# Tuning a nanobody against beta-phosphoglucomutase

The target is beta-phosphoglucomutase from Chloroflexota.

Target sequence: MAIKAFIFDLDGVITDTVEYHFLSWKRVTDEEGIPFTREENEHLRGLSRREALNRILKGRPVDETVAQQWMTRKNDYYLAYVERFTSADRLPGVTETLETARDAGLRLAVASSSMNARLVLEKLDLLEMFAVVGDAYSVANTKPAPDVFIWAAGGLNVSVAEAVVFEDAEAGVEAALAAGCWTVGLGNAGVQRAHRVYAGLHEVQVSEILSQFATPQLTHE

Starting nanobody, numbered sequentially along the chain: QVQLVESGGGLVQAGGSLRLSCAASGFRLRIFNIAWFRRAPGKEREFVAAIDGKDDSTFYTDSVKGRFTISRDHAKNTVSLQMNSLRPEDTAVYYCAATIGDNPRSTRYDYWGQGTRVTVSA

Structure prediction before any mutation:
């Protein structure tokens, strides 16, 4: 099967937002007198806003109305950081990889667990590079479920077997493998199950990806 | 490790110059407003200079205008304070701090450095 599509995770692949999520939760937790550390934030990577709050609370009872207010405040604080993003906030190698893939005729998508994926891509001046943007609103089940990658491949009108996923997190690699996509892991933490692993997109060459995953189609002749 | 680290402090004679640097590790300074503060012996911490994260506009306290210059290096992920024509009253521990302060009622600093000592001898 020839590769026809690249599907990118957003956070940790296209841009880095982990610290801004931490600062946003830290502001809410400071205001409410709840202990929260950067180390604890590492365990929140990839979680929904609600699941992150549940982990921060550690079983402390909170009225639902108050919990909703805290999640709204957290999101508002996070968006203040995102509002300042420009194309300078793309990770190394992102621009080059996307332009090379587009010029090679590949279809491009983002598949993110974030509710803010489209806004982030707009601020990065990348929204129009992607034919499909999958986000937390697109699917019922977030990573490590395969849903968002299957959804993105379908939106690009390609088979999952014709797509390569770029991911930096264990749950995302698991999702991509479960979807049946070729999978490239970025970084060192938890991506070792991917078919190939690189330190980041700055080390990826599109032509090598295409040749590595160019599997001959078997025909019944 | 996520942090701000100041460097470039030291001893200098009056009329001399120093260049302080504030380097971020683990995050990008580009979107932040960056400010320098100082604390002289026996005094409260006071504002010195700032550079706005949106348009790189600069601000200075009156006592340093024309002598100090704040600048940003995006490639190095640093902010610098060039201090010229130093006076003994500039003796202090200098701190850099970073924030996204676009809500006046809830503005606070997200990061503080540990400080670098500047001593200006007569």
């Amino acid at each position: 099967m020839a590769i026809k599509a690249f599907i990118f995770d957003l956070d940790g692949v296209i841009t880095d937002t982990v610290e801004y999520h931490f600062l946003s939760w830290k502001r809410v937790t400071d205001e409410e007198g709840i202990p929260f550390t950067r180390e604890e934030n590492e365990h929140l990577r990839g979680l929904s806003r609600r699941e992150a709050l549940n982990r921060i609370l550690k079983g402390r009872p909170v009225d639902e109305t108050v919990a909703q207010q805290w999640m709204t405040r957290k999101n508002d604080y996070y968006l203040a950081y995102v509002e300042r993003f420009t194309s300078a906030d793309r990770l190394p190698g992102v621009t080059e990889t996307l332009e090379t893939a587009r010029d090679a005729g590949l279809r491009l998508a983002v598949a993110s667990s974030s509710m803010n994926a489209r806004l982030v891509l707009e601020k990065l001046d990348l929204l129009e590079m992607f034919a499909v943007v999958g986000d937390a609103y697109s699917v019922a089940n977030t990573k490590p479920a395969p849903d968002v990658f299957i959804w993105a491949a379908g939106g690009l009108n390609v088979s999952v077997a014709e797509a390569v996923v770029f991911e930096d997190a264990e749950a995302g690699v698991e999702a991509a493998l479960a979807a049946g996509c070729w999978t490239v892991g970025l970084g060192n933490a938890g991506v070792q199950r991917a078919h190939r692993v690189y330190a980041g997109l700055h080390e990826v060459q599109v032509s090598e990806i295409l040749s590595q995953f160019a599997t001959p189609q078997l025909t019944h002749e | 490790q996520v942090q701000l680290v100041e460097s470039g402090g030291g001893l200098v004679q009056a009329g001399g110059s120093l260049r302080l640097s504030c380097a971020a590790s683990g995050f990008r300074l580009r979107i932040f407003n960056i400010a320098w503060f100082r604390r002289a012996p026996g005094k409260e911490r006071e504002f010195v200079a700032a550079i706005d994260g949106k348009d790189d506009s600069t601000f200075y306290t009156d006592s340093v205008k024309g002598r100090f210059t704040i600048s940003r290096d995006h490639a190095k992920n640093t902010v610098s304070l060039q201090m010229n024509s130093l006076r003994p009253e500039d003796t202090a521990v200098y701190y850099c701090a970073a924030t996204i302060g676009d809500n006046p009622r809830s503005t606070r600093y997200d990061y503080w450095g540990q400080g670098t000592r500047v001593t200006v001898s007569a």

All structures here, and the direction of every binding change, are computational predictions that no measurement has confirmed.

## The loops around target Y81 and R84

Binder I100, in CDR3, rests against target A80, Y81 and R84. What happens when I100V shortens it by one carbon?

Prediction: The mutant outperforms the starting nanobody in silico and becomes the working design. V100 keeps target A80 and Y81 but lets go of R84, while binder R108 gains contact with target R27. The smaller side chain may let the loop settle differently while still covering the nonpolar patch.

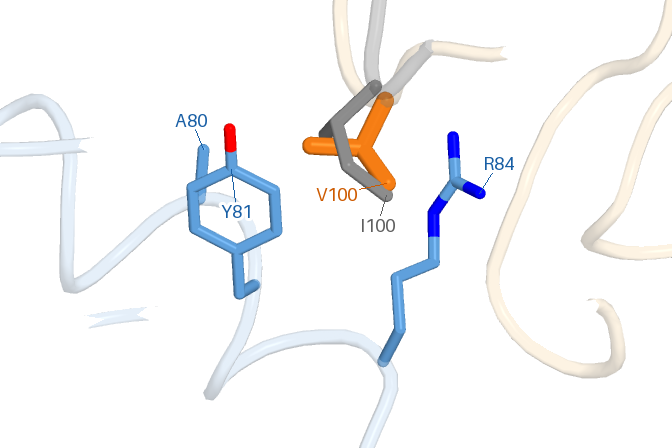
I100V beside target A80, Y81 and R84, with the old side chain in gray, the new one in orange and target residues in blue. Throughout, dashed lines are the polar contacts of just the one model drawn; the text goes by what most predictions agree on, which may be fewer bonds.

Binder D102, also in CDR3, has no stable contact with the target. Does reversing its charge with D102R matter?

Prediction: It ranks far lower than the working design, so D102 stays. No reliable bound arrangement emerges, leaving no contacts to interpret. One possibility is that extra positive charge is unwelcome near target R27.

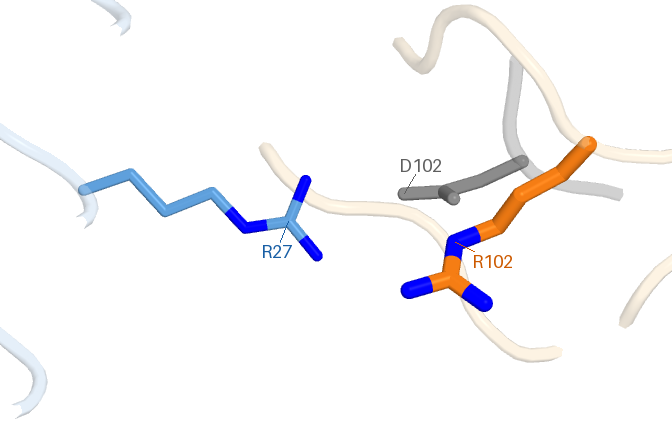
D102R, shown with target R27.

In CDR2, binder K54 lies against target R84, placing two positive charges close together. How does K54E fare?

Prediction: It underperforms by a wide margin in silico and is dropped. The nanobody can no longer be placed on the target with confidence. Simple charge pairing would have favored glutamate, so the cause remains unclear.

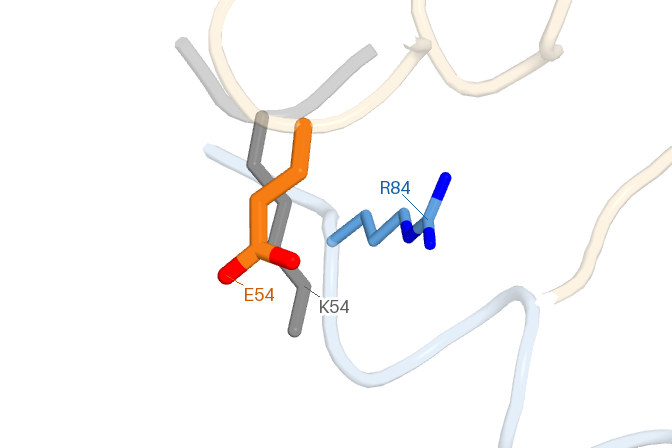
K54E, shown with target R84.

Binder F32, in CDR1, nestles against target Y20 and Y81. What does F32L, which stays hydrophobic but removes the ring, do?

Prediction: The design ranks far lower, and F32 is retained. Again the modelled complex is too uncertain to read. A broad aromatic face plausibly fits these tyrosines in a way that branched leucine cannot.

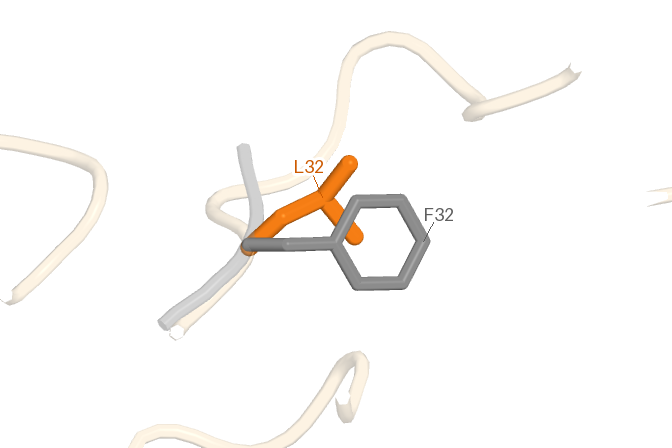
F32L, with the old binder overlaid on the new pose and no target residue near enough to draw.

Next door, binder N33 only grazes target R84. What comes of N33D, which adds a negative charge in nearly the same shape?

Prediction: This step ranks higher, and D33 joins V100 in the working design. The aspartate forms a salt bridge with target R84, the likeliest source of the gain. Elsewhere, binder F32 picks up target L23, binder V100 regains target R84, and binder R108 forms a salt bridge with target D30. Binder D110 loses its packing against target Y81.

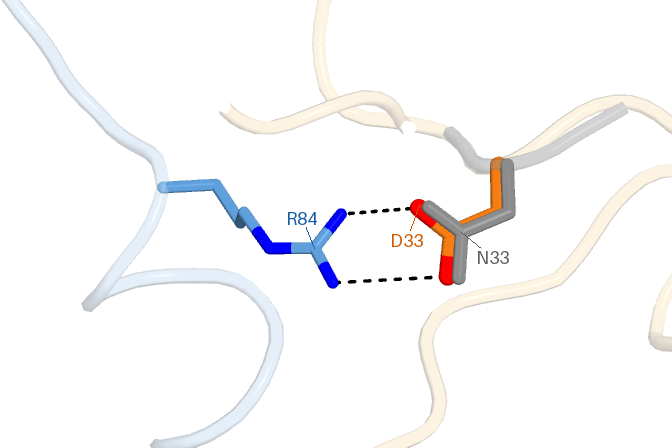
N33D, shown with target R84.

## CDR3 and the helix carrying target R27 and D30

Binder R108 now has mixed surroundings: it pairs with target D30 but also leans on the positively charged target R27. How does the opposite charge, R108D, do here?

Prediction: R108D underperforms the working design in silico and is not kept. The aspartate holds no lasting contact with the target. It gives up the bridge to target D30 and is probably too short to pair with R27 instead.

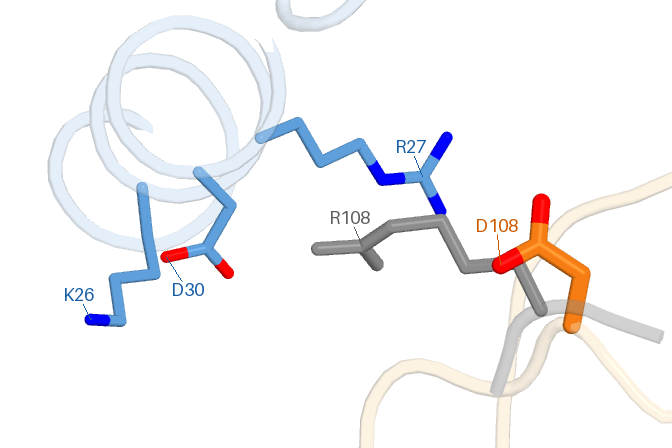
R108D, shown with target K26, R27 and D30.

Neither N103 nor T107 in the binder's CDR3 touches the target consistently. What happens with N103D and T107G together?

Prediction: The pair ranks higher, and both mutations are carried forward. Neither new residue makes a stable contact, so the contacts do not explain the gain. Loop flexibility or overall charge could be involved, but neither mutation can be credited alone.

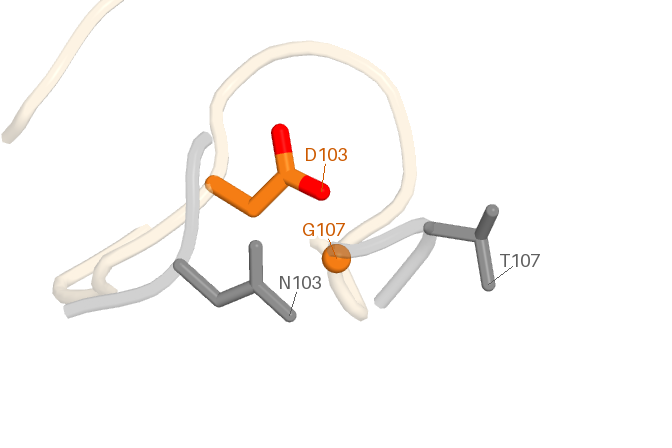
N103D and T107G, with no target residue near enough to draw.

In this altered loop, binder R108 still lies against target R27 and bridges to D30. Does R108D behave differently now?

Prediction: This time it ranks far lower, and R108 stays. D108 again finds no steady partner, although binder V2 gains contact with target E19. The lost salt bridge is a likely cost in both settings.

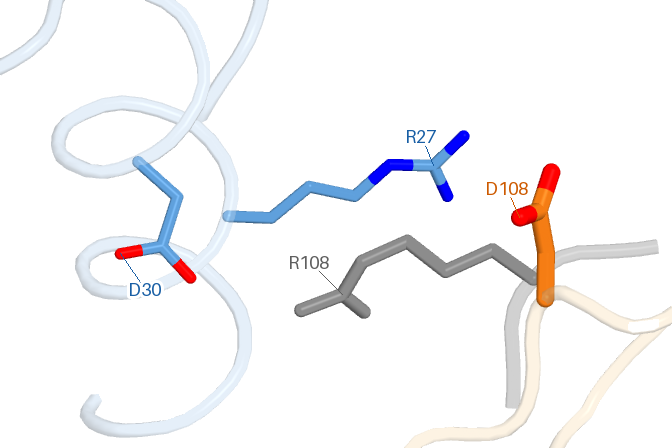
R108D, shown with target R27 and D30.

## CDR2, and the end of CDR3 near target E19

Binder K54 still sits against target R84 despite their like charges. What if K54Y puts an uncharged ring there?

Prediction: Tyrosine ranks lower, so the working design keeps lysine. Y54 still lies against target R84, and the like-charge pairing is gone. As with glutamate, removing the apparent repulsion brings no benefit, and the contacts do not say why.

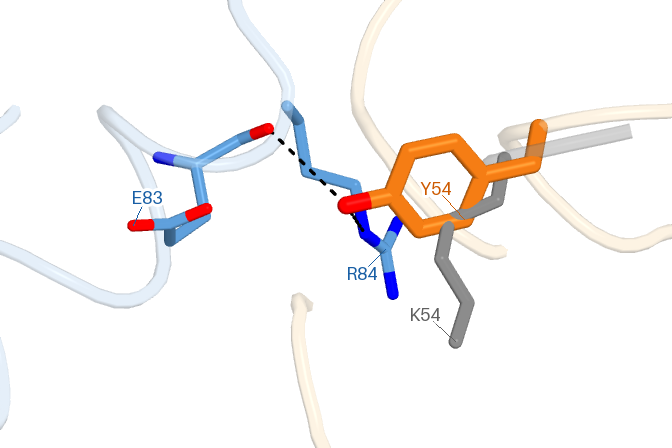
K54Y, shown with target E83 and R84.

Binder Y111, in CDR3, hydrogen-bonds to target E19 and rests on E19 and L23. What follows when Y111W is combined with K54Q, at the binder position beside target R84?

Prediction: The double mutant underperforms heavily in silico and is discarded. Q54 stays against target R84, while W111 leaves target E19 and lies across L23, K26 and R27. Binder V2 shifts from target R38 to L23, and binder F27 reaches target E19 and L23. Packing is lost between binder R30 and target A88, and between binder R108 and target R27. The bulkier ring may shift the interface, but this step cannot separate the two mutations.

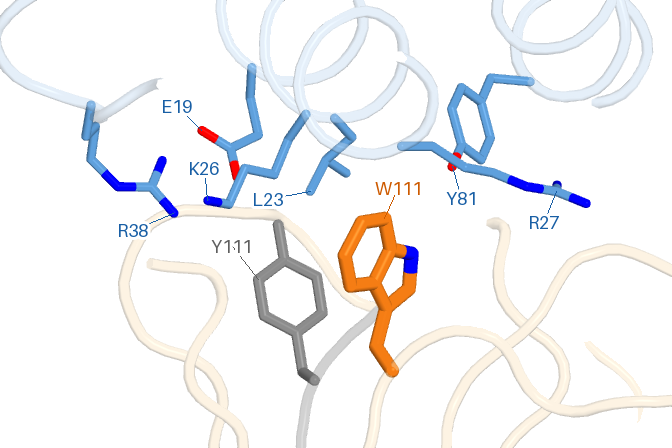
Y111W, shown with target E19, L23, K26, R27, R38 and Y81.

And what about Y111N alone, which replaces the binder's ring over target E19 and L23 with a small polar group?

Prediction: It ranks far lower, and Y111 remains. N111 hydrogen-bonds to target E19 and R38, and binder V2 and F27 gain contact with target E19, but the tyrosine's packing is gone. Hydrogen bonds apparently cannot replace a ring that also covers target L23.

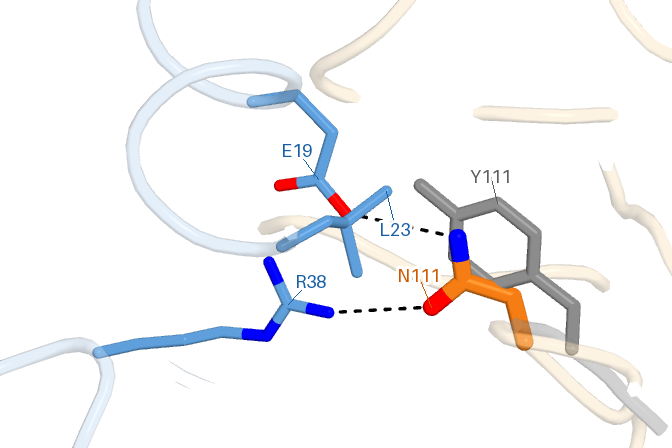
Y111N, shown with target E19, L23 and R38.

## The charged contacts of CDR1 and CDR3

Binder R30, in CDR1, forms a salt bridge with target D89, touches A88 and hydrogen-bonds to the backbone of R84. How does the hydrophobic swap R30L compare?

Prediction: Leucine underperforms in silico and is set aside. L30 makes no stable contact, and binder I31 loses target F85. Binder R28 now touches target D89 and binder T99 hydrogen-bonds to target R27. These gains probably cannot make up for the arginine's polar interactions, which leucine has no means of forming.

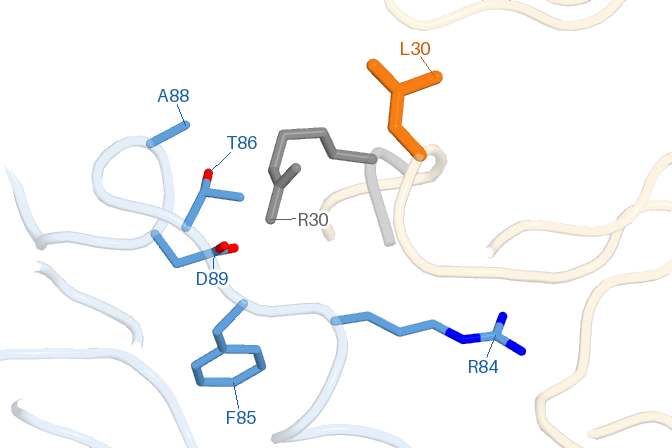
R30L, shown with target R84, F85, T86, A88 and D89.

Binder D33 is paired with target R84 in a salt bridge. What is the effect of D33H?

Prediction: The mutant ranks far below the working design, which keeps D33. Histidine only brushes target R84, and binder F32 loses target L23. Binder V2 gains target E19, and binder R30 adds a hydrogen bond to target T86. The likely problem is that a bulkier, mostly neutral ring cannot sustain the salt bridge.

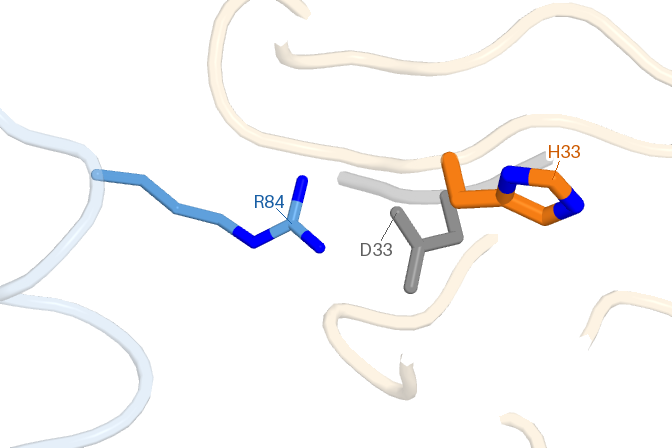
D33H, shown with target R84.

Back in CDR3, binder R108 spans target R27 and D30. Where does R108K, which preserves the positive charge, land?

Prediction: It ranks lower, so arginine stays. K108 has no consistent target contact. Target R27 instead forms hydrogen bonds with binder T99 and the V100 backbone, and a salt bridge with binder D110. Since both lysine and aspartate disengage, arginine's reach and flat, charged tip seem to matter beyond the sign of the charge.

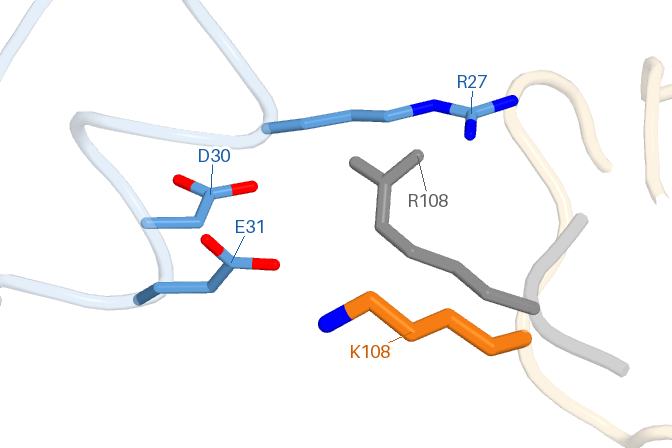
R108K, shown with target R27, D30 and E31.

Binder D33 bridges to target R84, which binder G101 in CDR3 only skims. What happens when D33E and G101Q enlarge both residues?

Prediction: Together they underperform sharply in silico, and neither is kept. E33 loses the salt bridge and only grazes target R84, while Q101 makes glancing contact with target R27 and R84. Binder F32 loses target L23, though binder V2 and D110 gain packing against target E19 and Y81, respectively. Glutamate may be too long for the bridge, or the loop may need its glycine. The paired change leaves this open.

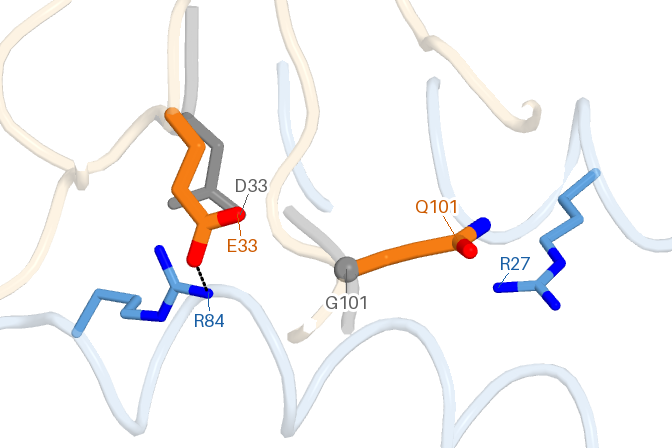
D33E and G101Q, shown with target R27 and R84.

## The whole interface

The best design overall carries N33D, I100V, N103D and T107G. It ranks far higher than the starting nanobody, and its interface is predicted with confidence.

Final sequence: QVQLVESGGGLVQAGGSLRLSCAASGFRLRIFDIAWFRRAPGKEREFVAAIDGKDDSTFYTDSVKGRFTISRDHAKNTVSLQMNSLRPEDTAVYYCAATVGDDPRSGRYDYWGQGTRVTVSA

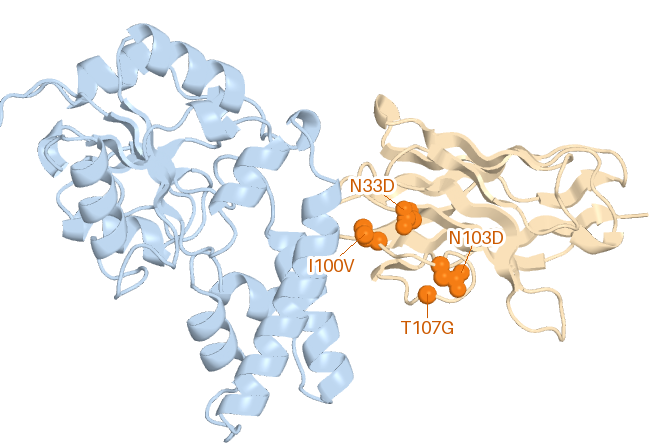
The final complex, with the target in pale blue, the binder in pale orange and side chains that differ from the start as orange spheres.

The predictions favor a binder that covers target Y20, L23 and Y81 with nonpolar side chains and surrounds target R84. Binder I31, never varied here, touches target Y20, Y81, R84 and F85. Around it, phenylalanine is preferred to leucine at binder position 32, and valine to isoleucine at 100. Binder D110 hydrogen-bonds to target Y81, and position 111 favors a tyrosine that both covers target L23 and hydrogen-bonds to E19.

The favored charge pairs are specific: binder D33 with target R84, binder R30 with target D89, and binder R108 with target D30. Away from direct contact, binder D103 and G107 are favored as a pair.

The predictions argue against shrinking the binder's aromatic residues at 32 and 111, placing arginine at 102, or assuming that a side chain of the same charge will preserve a salt bridge. They also favor leaving binder K54 alone: it looks mismatched beside target R84, yet every design that replaces it ranks lower.